Minibinder variants against a bacterial DNA-deoxyinosine glycosylase

The target was a bacterial DNA-deoxyinosine glycosylase: MGIKRGFPPIFDSGARVLILGSLPGDESLRRRQYYGHPRNQFWALIGAVFGRDLPPLEYERKCAFLLRKRIALWDVLKAAERRGSLDTAIRKERPNDLPALFGELPGLRAVACNGGKAHRSFRRHFGAWLNEYPGEIELCRLPSSSPAYAAMPLEAKVGRWRQFLDAALADP

The starting minibinder was: MDLSTLRILAADLDLLVAVFEIEGTRYFAYLRADEGKAVAVPHMAEHPEIRSAPAPAPRGGESDEAYFRRAAELIMRQ

Here is the predicted structure of the unmutated complex.
Amino acid sequence: MGIKRGFPPIFDSGARVLILGSLPGDESLRRRQYYGHPRNQFWALIGAVFGRDLPPLEYERKCAFLLRKRIALWDVLKAAERRGSLDTAIRKERPNDLPALFGELPGLRAVACNGGKAHRSFRRHFGAWLNEYPGEIELCRLPSSSPAYAAMPLEAKVGRWRQFLDAALADP
Amino acid sequence: MDLSTLRILAADLDLLVAVFEIEGTRYFAYLRADEGKAVAVPHMAEHPEIRSAPAPAPRGGESDEAYFRRAAELIMRQ
């Protein structure tokens, strides 16, 4: 049983959307990259939504593109105990300071949880806080970009991710 | 800040993004045309110092790397 620790957020003050995973998997931790597992569909999903072929790009270029599109990244959990990379093995959750990050994102309109574990952990640790948050924030659960969620084909995931991002990034 | 250490690692005006390094720190860089700004964010920092400058005007015949070098220098002088 080992303690796993996540990454700092990727953001700037112009973000309109915050995408949250639960905790990075072991391959992402080894590579020190968000969604670094070669089979994770996150970068393909973002690329498909914006009409760009992102997966073959070098990591920092993909991150810069995401920020340019006003999308920030973090995870719900700062640390947890986990054997392996499975979300179902996560125990003794220590959440990130999401309220502090929200304070740095004055234009934030929406939070998307990438998968069910991220959504459950977000509601567990921050549901009451969000209910009293004075801003209007849409909370969405997206189909997981993880290869472990194979029941939904990639094209269907793209549809769900596009619907969310189009609405959240639209001009008023 | 020692601008002589600035290196452009990637530059792409089709995507409006770049990656540069200065004094051993890598930055994500990008243009936000609707704000007229060039922005840089340090890679994987706990408390990133986010920097920006007015985006410079492109020059005729200028490569993507040359453009983003000028932008990065403006950002890092702030």

All structures and binding changes came from computer prediction, not laboratory measurement.

The first design, R32→L, was predicted to diminish binding sharply. Binder R32, on strand 3, had formed a salt bridge with target D12 and a hydrogen bond to the backbone of target L67, despite lying against the like-charged target R70. Leucine can make neither bond, which probably explains why the binder could no longer be placed reliably.

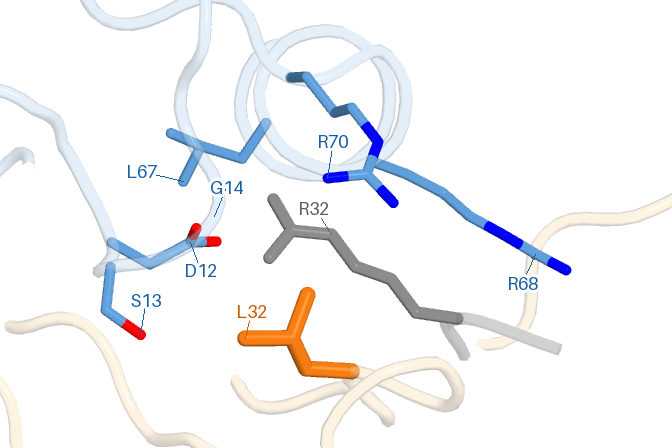
R32→L, with the old side chain in gray, the new one in orange, and target residues including D12, L67 and R70 in blue. Throughout, dashed lines are the polar contacts of just the one model drawn; the description keeps to bonds found in a majority of the models.

With D12→W, predicted affinity fell steeply. Binder D12, on strand 1, had paired its charge with target R61. A bulky, neutral tryptophan cannot keep that salt bridge, and the modelled complex became uncertain.

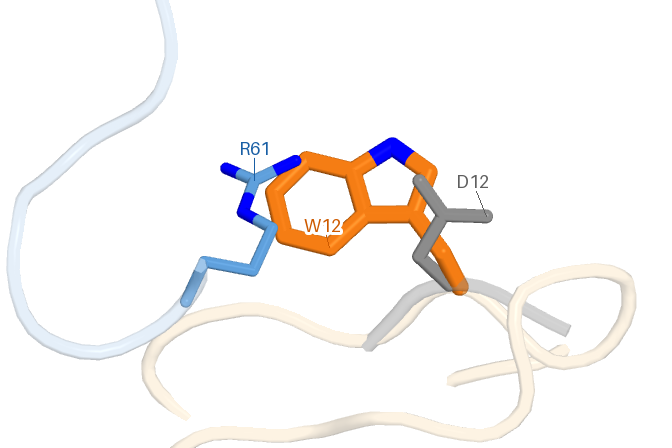
D12→W beside target R61, overlaid on the baseline pose.

A29→V was inferior to the baseline by the score. Either side chain at this strand 3 position only grazed target A64. Binder Y30 lost its packing against A64 while binder M44 reached target P8, so the branched valine may have acted indirectly, by shifting the sheet.

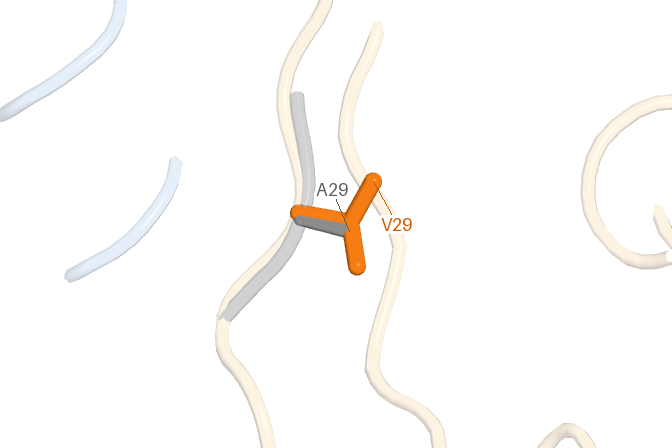
A29→V in the binder.

A10→Q/L15→G was predicted to be strongly deleterious. Binder A10 had rested against target R61, and loop residue L15 against target R52 and F65, with a backbone hydrogen bond to target R68. No dependable binding mode emerged. Glycine removes the leucine's hydrophobic surface, although this design alone could not separate the substitutions.

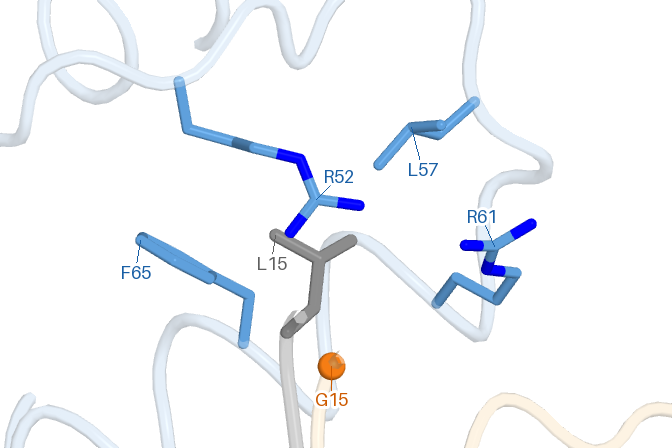
L15→G with target R52, L57, R61 and F65.

L15→E was expected to reduce affinity greatly, and it left the binder's placement unresolved. Glutamate might seem suited to the surrounding target arginines, but the leucine had also covered target F65. That aromatic surface presumably tolerated a charge poorly.

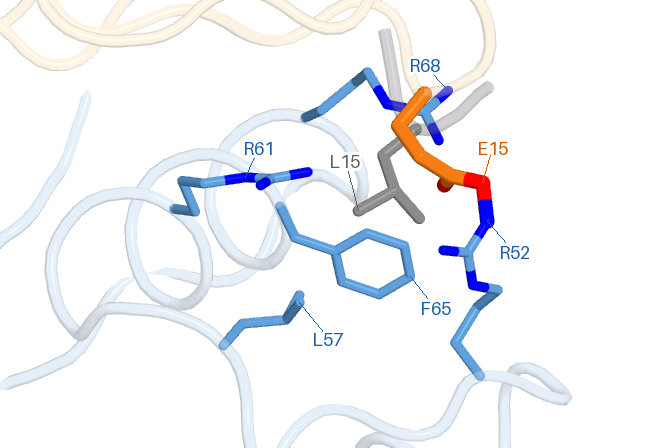
L15→E among target R52, R61, F65 and R68.

Predicted affinity rose with A10→Q/A33→P, which became the baseline. Where alanine had simply packed against target R61, Q10 hydrogen-bonded to it and also reached target E58. Binder A33 had made no stable contact, whereas P33 brushed target R68 and may have stiffened its loop. Neither substitution could be credited alone, but the result suggested that glycine had been the problem in A10→Q/L15→G.

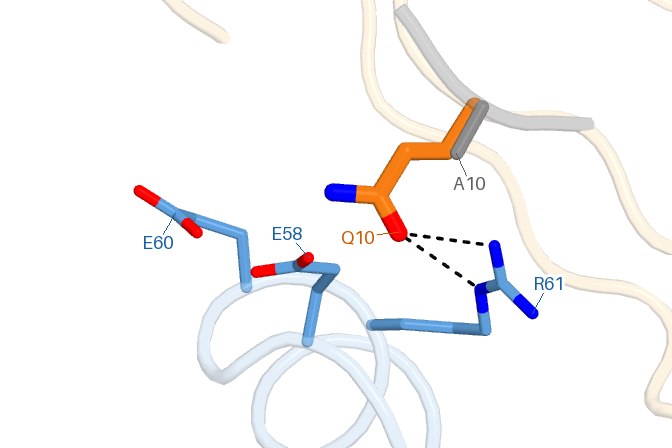
A10→Q with target E58, E60 and R61.

L15→W/E35→Q was far inferior by the score. In the baseline, binder L15 nestled among target R52, R61 and F65, and binder E35 formed a salt bridge with target R70. The variant gave no trustworthy complex. Crowding by tryptophan, loss of the charge pair, or both could have been responsible.

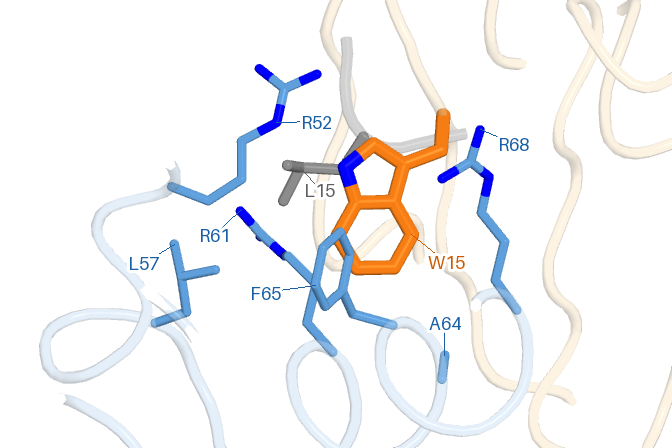
L15→W overlaid on the baseline pose, near target R52, R61, F65 and R68.

F28→L was predicted to boost binding substantially and was carried forward. On strand 3, leucine kept the phenylalanine's contacts with target E60, C63 and A64, though both it and binder V41 lost touch with target L67. Binder R26 and H43 gained packing against target E60, suggesting that the smaller side chain let the sheet settle closer to the target helix.

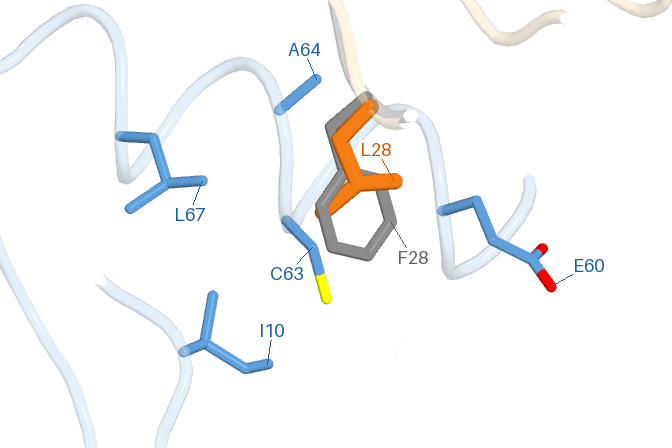
F28→L with target I10, E60, C63, A64 and L67.

V39→Y brought a large fall in predicted affinity. On strand 4, tyrosine packed against target D12, which valine had only skimmed. Some contacts with the target helix were added, but binder D12 lost its salt bridge to target R61, binder D14 its backbone hydrogen bond to target R52, and binder Q10 its contact with target E58. In this background, the ring may have tilted the binder away from those partners.

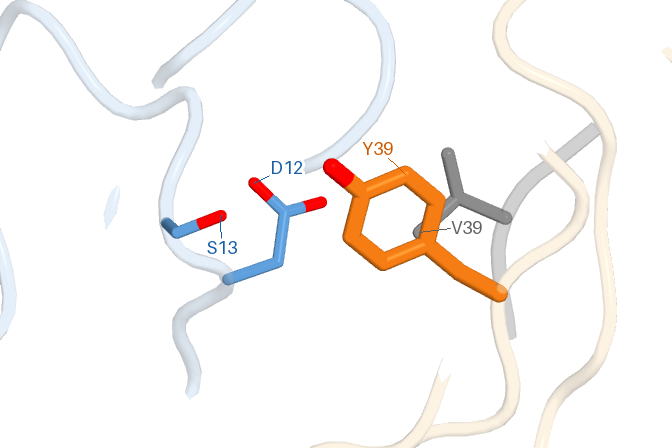
V39→Y beside target D12 and S13.

R26→I/L28→I was predicted to diminish binding markedly. Binder R26 had lain against target E60 and formed a salt bridge with it, whereas I26 made no lasting contact. I28 retained the leucine's partners and added target L67. The lost charge pair seemed the likelier cause, but an effect of isoleucine's shape at position 28 could not be excluded.

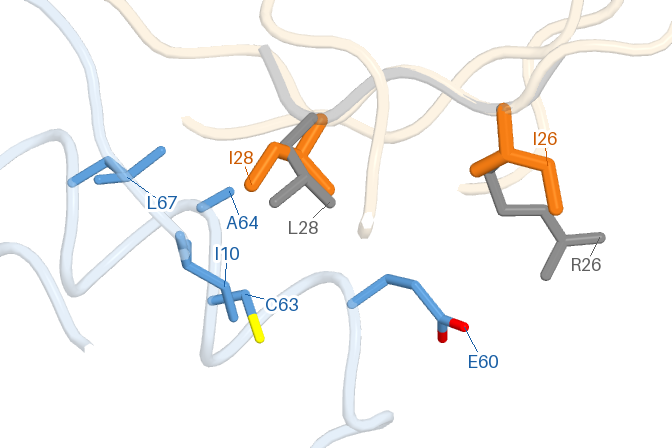
R26→I/L28→I with target I10, E60, C63, A64 and L67.

By the score, L15→Q was much inferior to the baseline. Glutamine kept the contact with target R52 and the backbone bond to target R68, but gave up target F65. Binder D14 also lost its bonds to target R52, and binder Q10 its hydrogen bond to target R61. A snug hydrophobic fit at position 15 apparently supported the polar interactions around it.

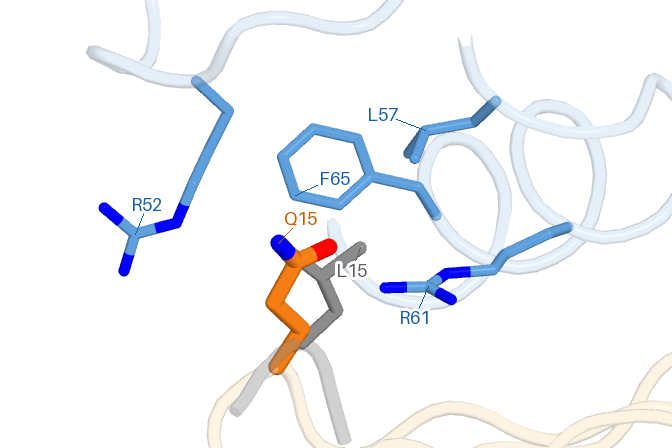
L15→Q with target R52, L57, R61 and F65.

I50→N was predicted to be neutral and was not retained. Both side chains lay against target D12, so this binder loop position did not appear to need a hydrophobic residue.

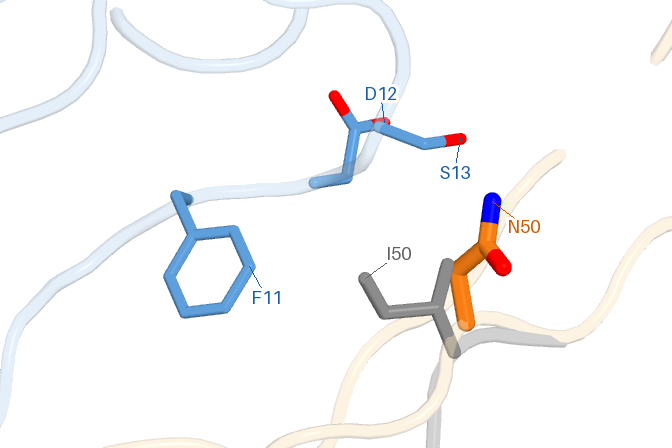
I50→N near target F11, D12 and S13.

Predicted affinity fell sharply with D12→Y/R32→Q, and no credible docking was found. The pair removed the salt bridges from binder D12 to target R61 and from binder R32 to target D12. Glutamine is polar but cannot replace arginine's charge. Given the earlier single substitutions at these positions, either loss might have sufficed.

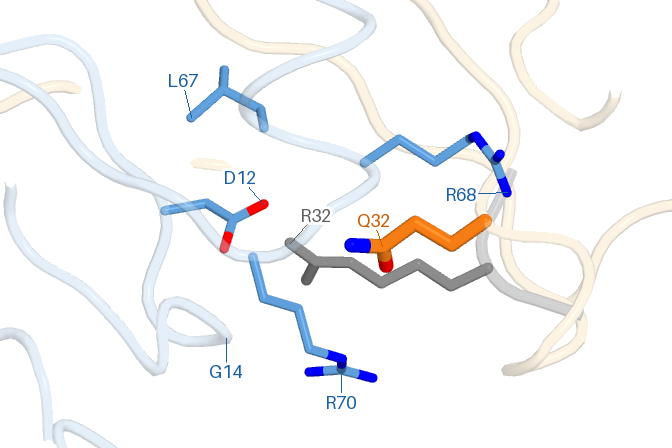
R32→Q overlaid on the baseline pose, with target D12, G14, L67, R68 and R70.

D12→E was expected to reduce affinity severely. Glutamate kept the charge that had paired with target R61, yet the binder could not be positioned with confidence. Since the side chain is only one methylene longer, the site probably depended on aspartate's geometry as well as its charge.

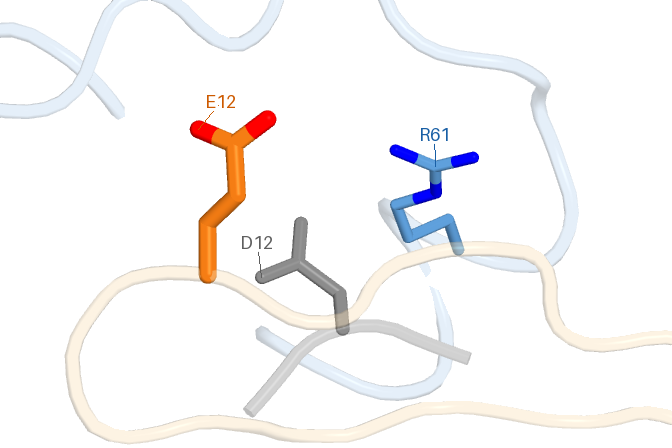
D12→E beside target R61, overlaid on the baseline pose.

A29→L/L31→A was predicted to be highly deleterious and yielded no reliable complex. The original strand 3 residues had only glancing contact with target A64 and R68, respectively, which did not explain the result. The binder's own core packing may have been disturbed.

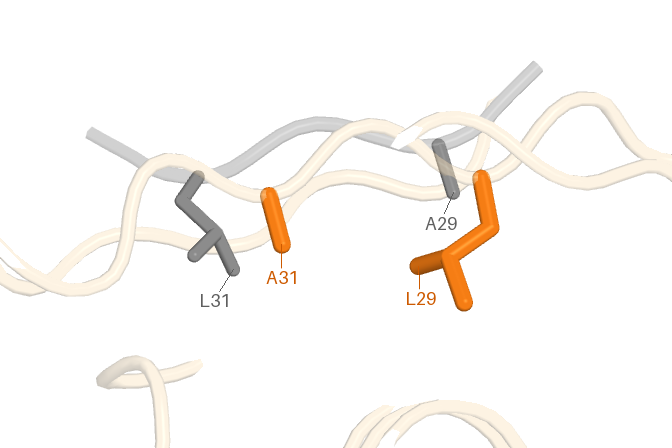
A29→L/L31→A in the binder, overlaid on the baseline pose.

L16→G/V39→Y was expected to enhance affinity and became the baseline. Binder L16 had packed against target R68; G16 hardly reached it, and binder P33 packed there instead. Y39, like the valine, only brushed target D12, and binder Q10 lost packing against target R61. Because V39→Y alone had been very unfavorable, glycine apparently offset or accommodated the tyrosine, although the contacts did not show how. L16→G was not tested alone.

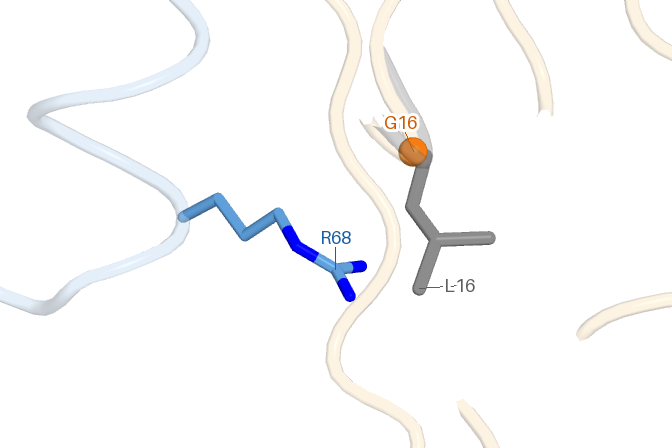
L16→G beside target R68.

E23→D/M44→S left predicted affinity essentially unchanged and was not kept. Neither acid at binder position 23 engaged the target steadily. Binder M44 had lain against target F7 and P8, while serine merely grazed P8, suggesting that this loop contact contributed little.

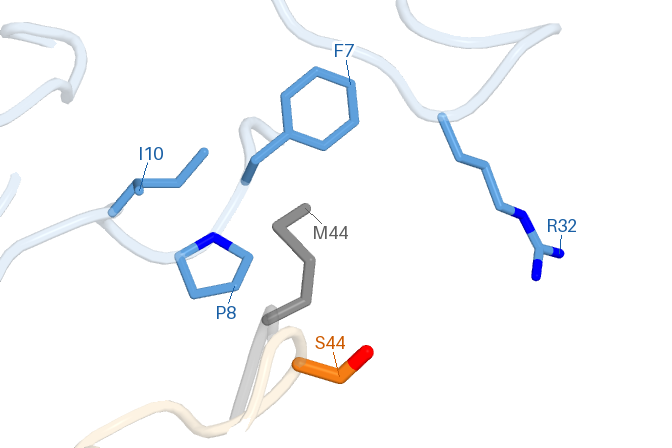
M44→S with target F7, P8, I10 and R32.

The best design overall carried A10→Q/L16→G/F28→L/A33→P/V39→Y. It was far superior to the start by the score, and its interface was predicted with confidence.

Its sequence was: MDLSTLRILQADLDLGVAVFEIEGTRYLAYLRPDEGKAYAVPHMAEHPEIRSAPAPAPRGGESDEAYFRRAAELIMRQ

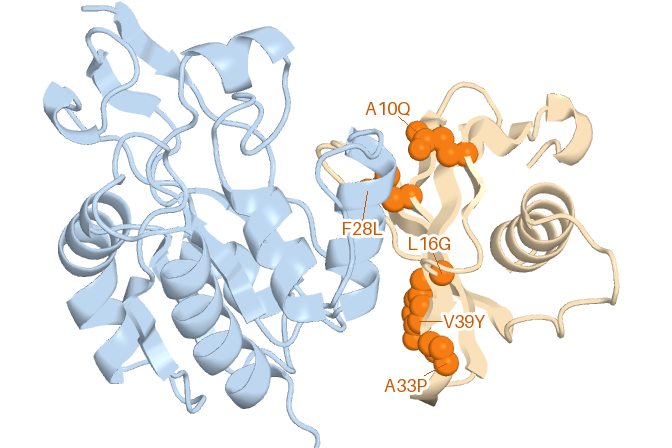
The final complex, with the target in pale blue, the binder in pale orange, and side chains that differ from the start as orange spheres.

Overall, the predictions favored a binder that laid moderately sized hydrophobic side chains along the target helix from E60 to R68. Leucine suited binder position 15, against target F65, and position 28, against target C63 and A64. Binder V17, V19 and Y30 completed this surface but were not varied. Around it, the predictions favored complementary charges: binder D12 for target R61, binder R32 for target D12 and, less certainly, binder R26 for target E60. Binder D14 also paired with target R52, and binder D34 and E35 with target R70, though their individual worth was not established. In the binder, Q10 with P33 and G16 with Y39 were predicted to be beneficial as pairs, while loop positions 44 and 50 tolerated small polar residues.

The predictions argued against giving binder position 15 a polar or charged side chain, and probably against glycine or tryptophan there. They also disfavored replacing binder D12, even with glutamate, removing the charge of binder R32, enlarging binder A29, and introducing Y39 without G16.